# Fitting an antibody to the charged helices of Cas2

This site on the CRISPR-associated endoribonuclease Cas2, from Pseudomonadota, mixes opposing kinds of chemistry. Arginines, a glutamate and asparagines sit beside leucines, valines and a phenylalanine, spread over helices, loops and a little strand. An antibody has to cover the greasy groups while leaving the polar ones either a partner or access to water.

Target sequence: MFKLEVILTTYTVSYDLNKEKDYARLLNELRRLNGVRVQASYWLVAVSNTAEELHNHLKTFVDKDDALWVSEVVRNNYYSNAIKGTNDFLSRNPPSR

Starting antibody Fv: VH: QVQLQESGPGLVKPSETLSLTCTVSGFMNSLQGWHWVRQAPGKGLEWLGVIFLYRPPHYNTPFTSRLTISVDTSKNQFSLKLSSVTAADTAVYYCARELYRAFDHWGQGTLVTVSS VL: EIVLTQSPDFQSVTPKEKVTITCRASQSVLDFLHWYQQKPDQSPKLLIKHASELESGIPSRFSGSGSGTDFTLTINSLEAEDAATYYCQQSYGDPGTFGQGTKLEIK

Predicted structure:
């Protein structure tokens, strides 16, 4: 029997939301996905899905005119002054490429 | 299309462990929640707990000491174990998929009777 | 724990009439409020998600409204097949919870 190793992919999620209610809905979902907020409108999330699948999932929590960006974190990344919890998240969910 | 089916013994003795498995047809991923819900005869729906792939399960507070939910991705199954059962645990047990926060697919339900 | 209180517990209704069922949350659940239909000896079926979004395949006579703490499920022209128990469910809090149910019977 082959044992499949499923690796979560780490994504950045960034947003510009036009209404306060969209903010509450989206942040509630990002927290439920065990995401970590690393800047004011910038999160890390780890899922087993593609960027498109994650994007389409998250967009159901915002209005159609809100901006939403999902991008894979690769090993060539850098940050400073990130919100508490960023280092721990990346240790548990390191970029795979 | 996703389909769910519960399986397991329909009769469990008091003080023993109730064990059920939900078999999922279709692709499981980490954006979907895998829930157990029960319904005692003539009563309402009671949420028991959820598991997401690659994450610890979450349980309803009254069940935290007795309930274990697990997932086996190789078999496309998730399971429920409820220890130390009493007659109060007699119910129809449902598995359900959560997508976008709502339970969009449910199993057919399986009656589990706790009786000596 | 977020408590959902439905009203009424039971209602006997005439076909073709409008039916309104309410769900009140003990604290705000935003729009994370969903409605399910359960016919006798059947599994629940999702009708309305996020307070007002009709699930695919559900007849347009069903509609939902509300946000925060007060929510309403409406059946605009009741059919005989709508005899069932209706549940609201919130997915904002941990744990998610169900209302106690509203049973509809046809006169």
């Amino acid at each position: 029997m082959f044992k499949l190793e499923v690796i979560l992919t780490t994504y950045t999620v960034s947003y510009d939301l036009n209404k306060e209610k969209d903010y509450a809905r989206l942040l509630n979902e990002l927290r439920r996905l065990n995401g970590v907020r690393v800047q004011a409108s910038y999160w890390l999330v780890a899922v087993s899905n593609t960027a498109e699948e994650l994007h389409n999932h998250l967009k159901t929590f915002v209005d159609k005119d809100d901006a939403l960006w999902v991008s894979e974190v690769v090993r060539n990344n850098y940050y400073s002054n990130a919100i508490k919890g960023t280092n721990d998240f990346l240790s548990r969910n390191p970029p795979s490429r | 299309q996703v389909q769910l089916q519960e399986s397991g013994p329909g009769l469990v003795k008091p003080s023993e462990t109730l064990s059920l498995t939900c078999t999922v047809s279709g692709f499981m991923n980490s954006l979907q929640g895998w829930h157990w819900v029960r319904q005692a005869p003539g009563k309402g729906l009671e949420w028991l707990g959820v598991i997401f792939l690659y994450r610890p399960p979450h349980y309803n507070t009254p069940f935290t000491s007795r309930l274990t939910i697990s997932v086996d991705t190789s078999k496309n199954q998730f399971s429920l174990k409820l220890s130390s059962v009493t007659a109060a645990d007699t119910a129809v047990y449902y598995c359900a998929r959560e997508l976008y926060r709502a339970f969009d697919h449910w199993g057919q339900g399986t009656l589990v009777t706790v009786s000596s | 724990e977020i408590v959902l209180t439905q009203s009424p517990d039971f209602q006997s209704v005439t076909p073709k009439e409008k039916v309104t069922i309410t769900c009140r949350a003990s604290q705000s659940v935003l729009d994370f409020l969903h409605w399910y239909q359960q016919k006798p000896d059947q599994s629940p079926k999702l009708l309305i998600k996020h307070a007002s979004e009709l699930e695919s395949g559900i007849p347009s006579r069903f509609s939902g409204s509300g946000s925060g703490t007060d929510f309403t499920l409406t059946i605009n022209s009741l059919e005989a097949e709508d005899a069932a128990t209706y549940y609201c469910q919130q997915s904002y809090g941990d744990p998610g919870t169900f209302g106690q149910g509203t049973k509809l019977e046809i006169k």

All structures and binding outcomes here are a computer model's predictions about the interface, not measurements. Numbering runs sequentially along each chain, and antibody residues are marked heavy or light. Each trial is compared with the baseline, the best design up to that point.

## The heavy chain against the target's loops

Trial 1 combines heavy Tyr54Ala with heavy Phe103Leu, and the pair is predicted to be helpful. In CDR-H2, the tyrosine rests against target Leu8. The alanine touches both Leu8 and Val6 of the target, and neighbouring heavy Leu53 now reaches Val6 too. Removing a bulky ring may let the loop settle against these aliphatic side chains. Heavy position 103 makes no lasting target contact before or after, but it could act indirectly, so neither substitution gets sole credit. Both enter the baseline.

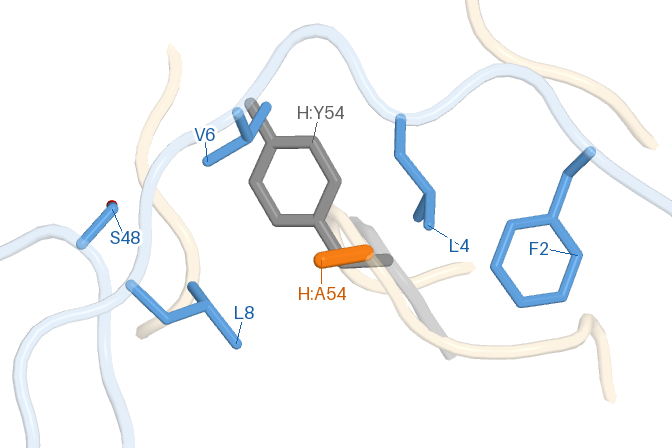
Heavy Tyr54Ala, with the old side chain in gray, the new one in orange, and target Phe2, Leu4, Val6, Leu8 and Ser48 in blue. The close-ups each come from a single predicted structure, whose polar contacts are dashed; the text goes by what most predictions agree on, which may be fewer bonds.

Heavy Asn29Leu, in trial 2, is predicted to be harmful. Either side chain lies against target Asn49 from CDR-H1, so the contacts do not explain the difference. An amide may simply suit this polar neighbour better than a hydrocarbon does. The asparagine stays.

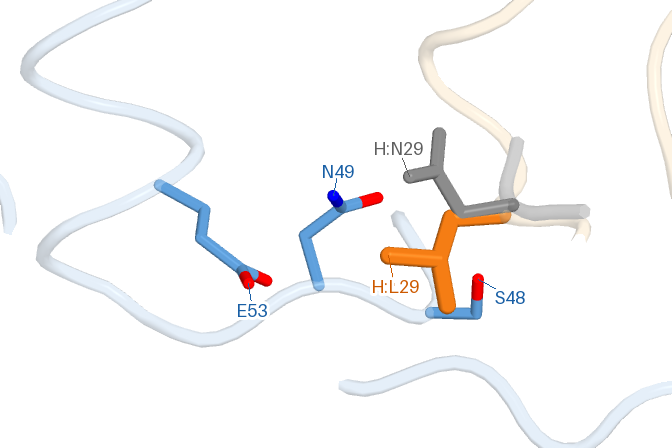
Heavy Asn29Leu beside target Ser48, Asn49 and Glu53.

## The helical surface and its hydrophobic patch

Trial 3 pairs light His50Gln with light Tyr92His, a combination predicted to be very harmful. In the baseline, light His50 in CDR-L2 only grazes target Arg25 and Phe61, while light Tyr92 in CDR-L3 leans on target Asn28. The model cannot place the variant reliably, leaving no new contacts to interpret and no way to divide the blame. Neither substitution is kept.

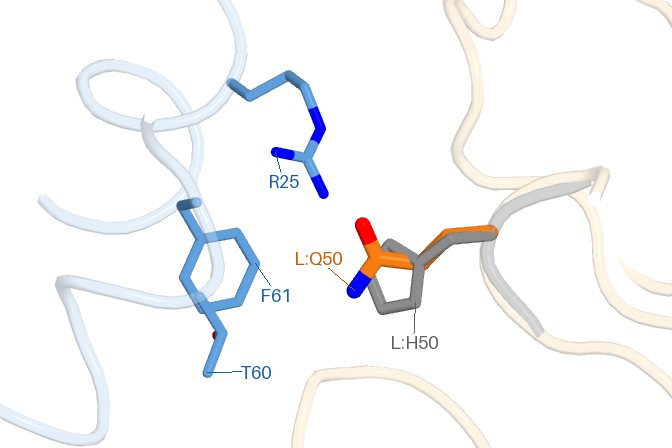
Light His50Gln, overlaid on the baseline pose, near target Arg25, Thr60 and Phe61.

In trial 4, heavy Leu31Gln and heavy Arg55Trp are together predicted to be severely harmful. Heavy Leu31 nestles among target Leu33, Val47, Asn49, Leu54 and His57, a largely hydrophobic patch. Heavy Arg55 hydrogen-bonds to the backbone of target Arg32 and Leu33. The variant has no dependable bound structure, but burying a polar amide in that patch could be costly, as could swapping a flexible arginine for a bulky indole. The baseline stands.

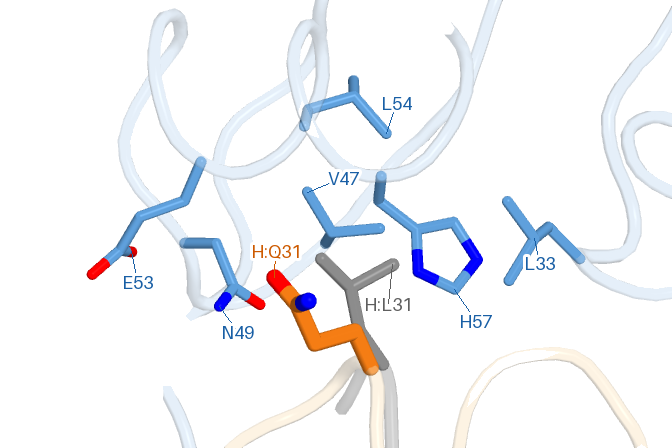
Heavy Leu31Gln, overlaid on the baseline pose, among target Leu33, Val47, Asn49, Leu54 and His57.

The prediction for trial 5, heavy Leu31His with heavy Ala54Met, is also very harmful. Again no trustworthy pose emerges. Histidine brings a polar ring to the leucine's patch, and methionine adds length where alanine meets target Val6 and Leu8. The pair is dropped. Both replacements of heavy Leu31 fare badly, which suggests that the patch prefers an aliphatic side chain, although neither is tested alone.

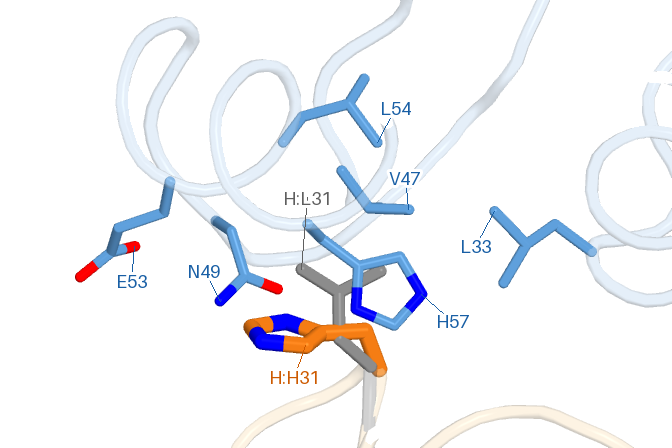
Heavy Leu31His, superimposed on the baseline pose, with target Leu33, Val47, Asn49, Leu54 and His57.

## Around target Ser48 and Phe61

Trial 6 makes heavy Ser30Ala and light Phe32Trp, and is predicted to be strongly harmful. Heavy Ser30 normally hydrogen-bonds to target Ser48 through both its backbone and its hydroxyl. Light Phe32, in CDR-L1, lies against target Arg25, Asn28 and Phe61.

In the variant, the antibody shifts. The alanine's backbone bonds to target Arg32, and the tryptophan meets target Arg25 and Thr60. New contacts form elsewhere, but CDR-H2 loses packing against target Val6 and Leu8. Either the missing hydroxyl or the larger ring could drive the move, and neither is carried forward.

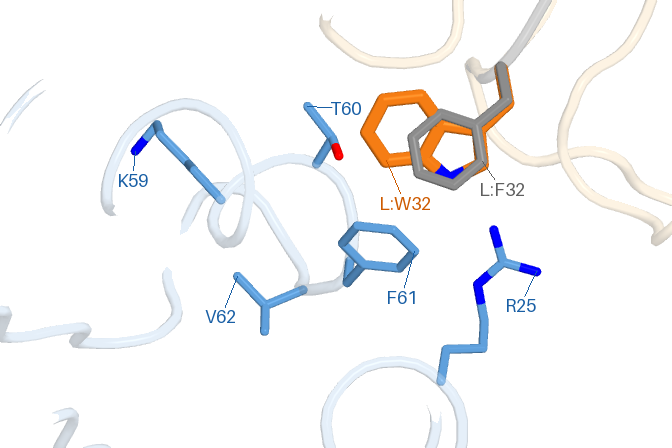
Light Phe32Trp, with the old binder overlaid on the new pose, near target Arg25, Thr60 and Phe61.

On its own, heavy Ser30Met is predicted to be harmful in trial 7. The bonds to target Ser48 disappear, and the methionine touches target Leu33 while its backbone bonds to target Arg32. The antibody again shifts and gives up the same CDR-H2 packing. Serine stays, and the repeated pattern suggests that its small, hydrogen-bonding side chain helps hold the heavy chain in register.

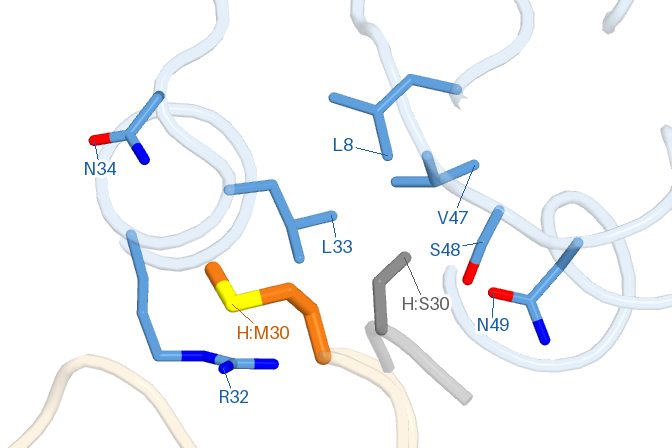
Heavy Ser30Met with target Arg32, Leu33, Val47 and Ser48.

## Along CDR-H2

Trial 8, heavy Leu53Ile, is predicted to be harmless, with no gain either. Both isomers touch target Val6, so this hydrophobic contact seems indifferent to where the side chain branches. The baseline keeps leucine.

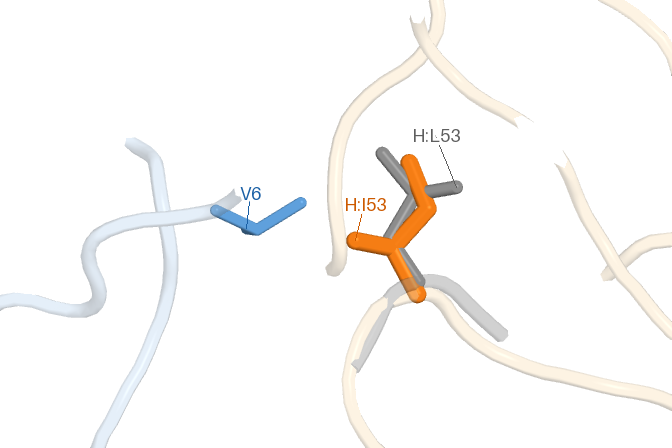
Heavy Leu53Ile next to target Val6.

Heavy Ala54Trp and light Tyr92Val, in trial 9, are predicted to be neutral overall. The tryptophan lies on target Ile7 and Leu8, and the loop's contact with target Val6 is lost. The valine trades the tyrosine's packing on target Asn28 for a backbone hydrogen bond, and light Asp94 gains a salt bridge to target Arg32. Gains and losses may cancel. The pair is not adopted, but it shows that heavy position 54 can accommodate a large ring in this combination.

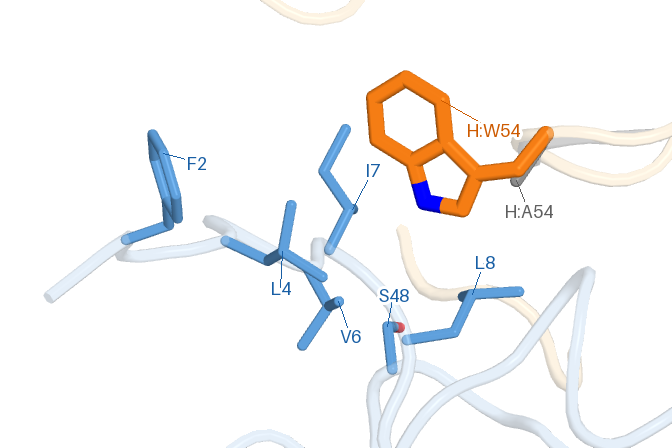
Heavy Ala54Trp beside target Val6, Ile7 and Leu8.

Trial 10 brings heavy Arg55Ser and heavy Pro56Gly, which are predicted to be harmless, leaving the design about level. Serine gives up the arginine's hydrogen bonds to the target backbone and only brushes target Phe2 and Asn34. The glycine skims Phe2, where the proline had no lasting contact, and heavy Pro57 now rests on that same ring. This packing, and the removal of a positive charge near target Arg32, may offset the lost bonds. The baseline is unchanged.

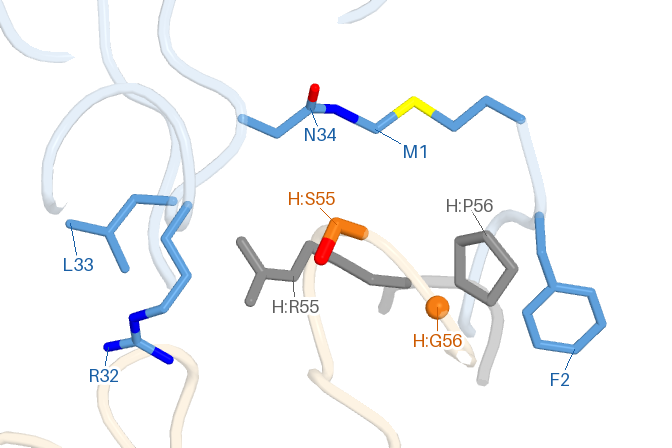
Heavy Arg55Ser and Pro56Gly near target Phe2, Arg32, Leu33 and Asn34.

## Polar and charged groups on the helices

In trial 11, light Asp31Asn with light Pro95Lys is predicted to be helpful. The asparagine still lies against target Arg25 but lacks the aspartate's salt bridge to it. Light position 95 has no steady target contact as either residue, while nearby light Tyr92 gains a backbone hydrogen bond to target Asn28. Replacing proline may let CDR-L3 adjust, and an exposed salt bridge is often worth little because water competes for both charges. The effects cannot be separated here, and both substitutions join the baseline.

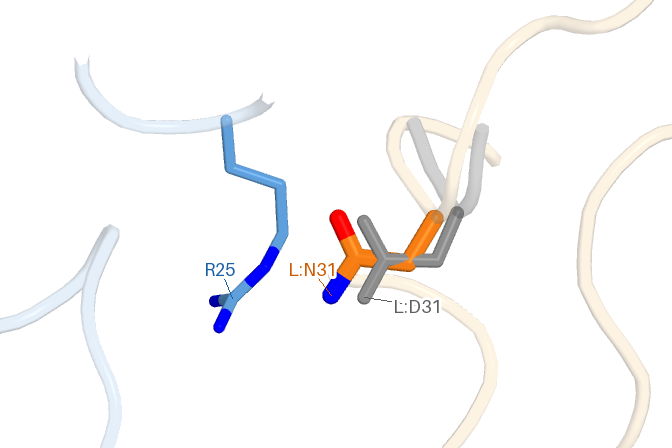
Light Asp31Asn beside target Arg25.

Heavy Tyr100His, the only substitution in trial 12, is predicted to be helpful. This CDR-H3 residue keeps its packing against target His57 and Thr60 and adds a hydrogen bond to His57. The smaller ring probably places a nitrogen where it can pair with the target's imidazole. Heavy Arg55 loses its bond to the backbone of target Leu33, but the balance is favorable and the histidine is carried forward.

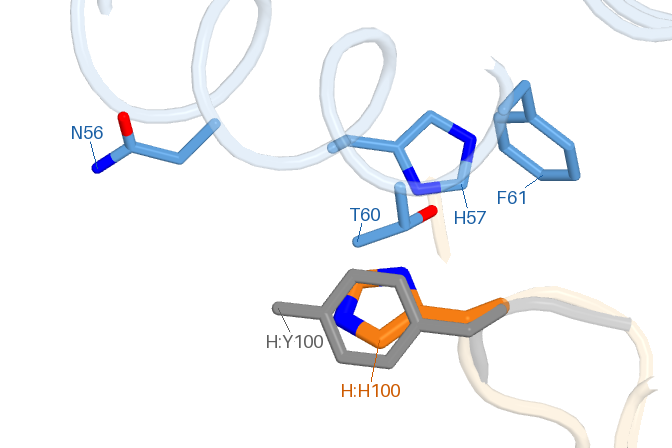
Heavy Tyr100His with target Asn56, His57, Thr60 and Phe61.

For trial 13, heavy Arg55Gly plus light Tyr92Arg, the predicted effect is very harmful. Glycine loses the arginine's hold on target Arg32 and Leu33. The new light-chain arginine keeps the backbone bond to target Asn28 but not the tyrosine's packing. The antibody shifts, and heavy Leu31 parts from target Val47. Both positions have tolerated other replacements, so the cause may be these particular residues, with glycine loosening a loop or arginine approaching an arginine-bearing helix. The pair is set aside.

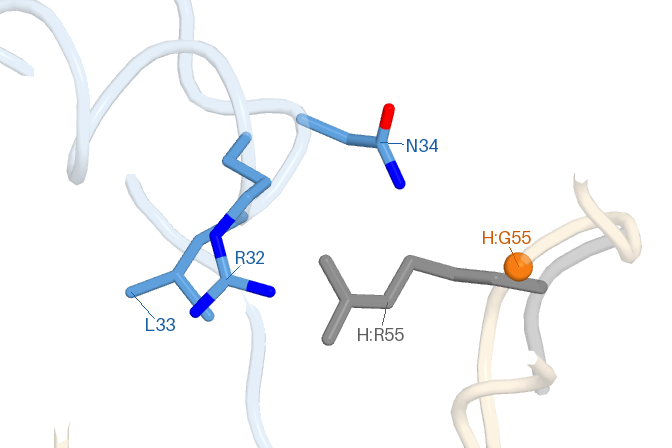
Heavy Arg55Gly near target Arg32, Leu33 and Asn34.

Trial 14 couples light Phe32Asp with light Gly93Tyr and is predicted to be harmful. Aspartate forms a salt bridge with target Arg25 but forfeits the ring's packing across target Arg25, Asn28 and Phe61. The tyrosine finds no steady partner, whereas the glycine lightly touched target Arg32. Among other hydrogen-bond changes, heavy Arg101 loses its bond to target Asn28. A new charge pair apparently cannot make up for these losses, and the baseline holds.

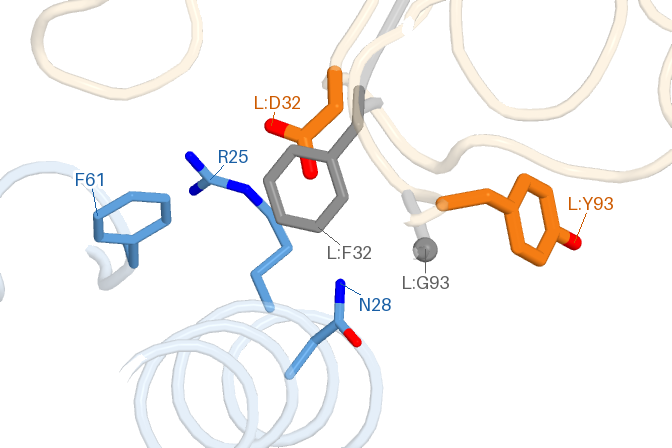
Light Phe32Asp and Gly93Tyr with target Arg25, Asn28 and Phe61.

## The loop contacts at target Ser48 and Val6

Heavy Ser30Asn and heavy Leu53Ile are predicted to be harmful in trial 15. The isoleucine keeps the contact with target Val6 and was harmless alone on an earlier baseline, so suspicion falls on the asparagine. It retains the backbone bond to target Ser48 and presses against target Val47 and Ser48, but does not reproduce the hydroxyl's hydrogen bonds. Neither substitution is kept.

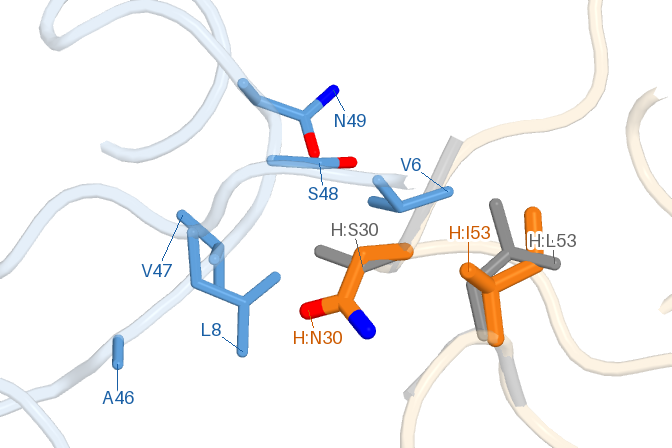
Heavy Ser30Asn and Leu53Ile near target Val6, Val47 and Ser48.

## The whole interface

The best design is the one from trial 12, whose predicted binding is far better than the starting antibody's. It carries heavy Tyr54Ala, Tyr100His and Phe103Leu, along with light Asp31Asn and Pro95Lys.

Final sequence: VH: QVQLQESGPGLVKPSETLSLTCTVSGFMNSLQGWHWVRQAPGKGLEWLGVIFLARPPHYNTPFTSRLTISVDTSKNQFSLKLSSVTAADTAVYYCARELHRALDHWGQGTLVTVSS VL: EIVLTQSPDFQSVTPKEKVTITCRASQSVLNFLHWYQQKPDQSPKLLIKHASELESGIPSRFSGSGSGTDFTLTINSLEAEDAATYYCQQSYGDKGTFGQGTKLEIK

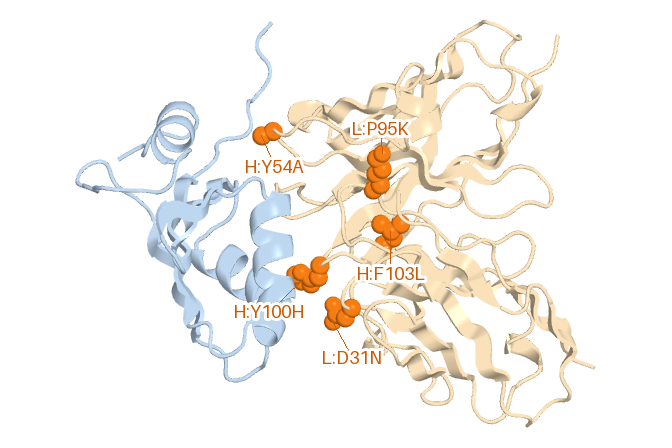
The final complex, with the target in pale blue, the binder in pale orange, and side chains that differ from the start as orange spheres.

On the heavy chain, the predictions favor an aliphatic Leu31 in the patch around target Leu33, Val47 and Leu54, a small hydroxyl at heavy position 30 for target Ser48, and a polar heavy Asn29 beside target Asn49. Heavy His100 offers both packing and a hydrogen bond to target His57. Heavy positions 53 and 54 supply hydrophobic contact with target Val6 and Leu8, with some freedom in shape.

Along the charged helix, the favored design keeps light Phe32 against target Arg25, Asn28 and nearby Phe61, with light Tyr92 on Asn28. Heavy Glu98 and heavy Arg101 form salt bridges with target Arg32 and Glu29 respectively, though no trial varies them.

The predictions argue against replacing heavy Ser30 or putting leucine at heavy position 29. With less certainty, because the evidence comes from paired substitutions, they also disfavor polar residues at heavy position 31, a larger ring or an acid at light position 32, and histidine or arginine at light position 92.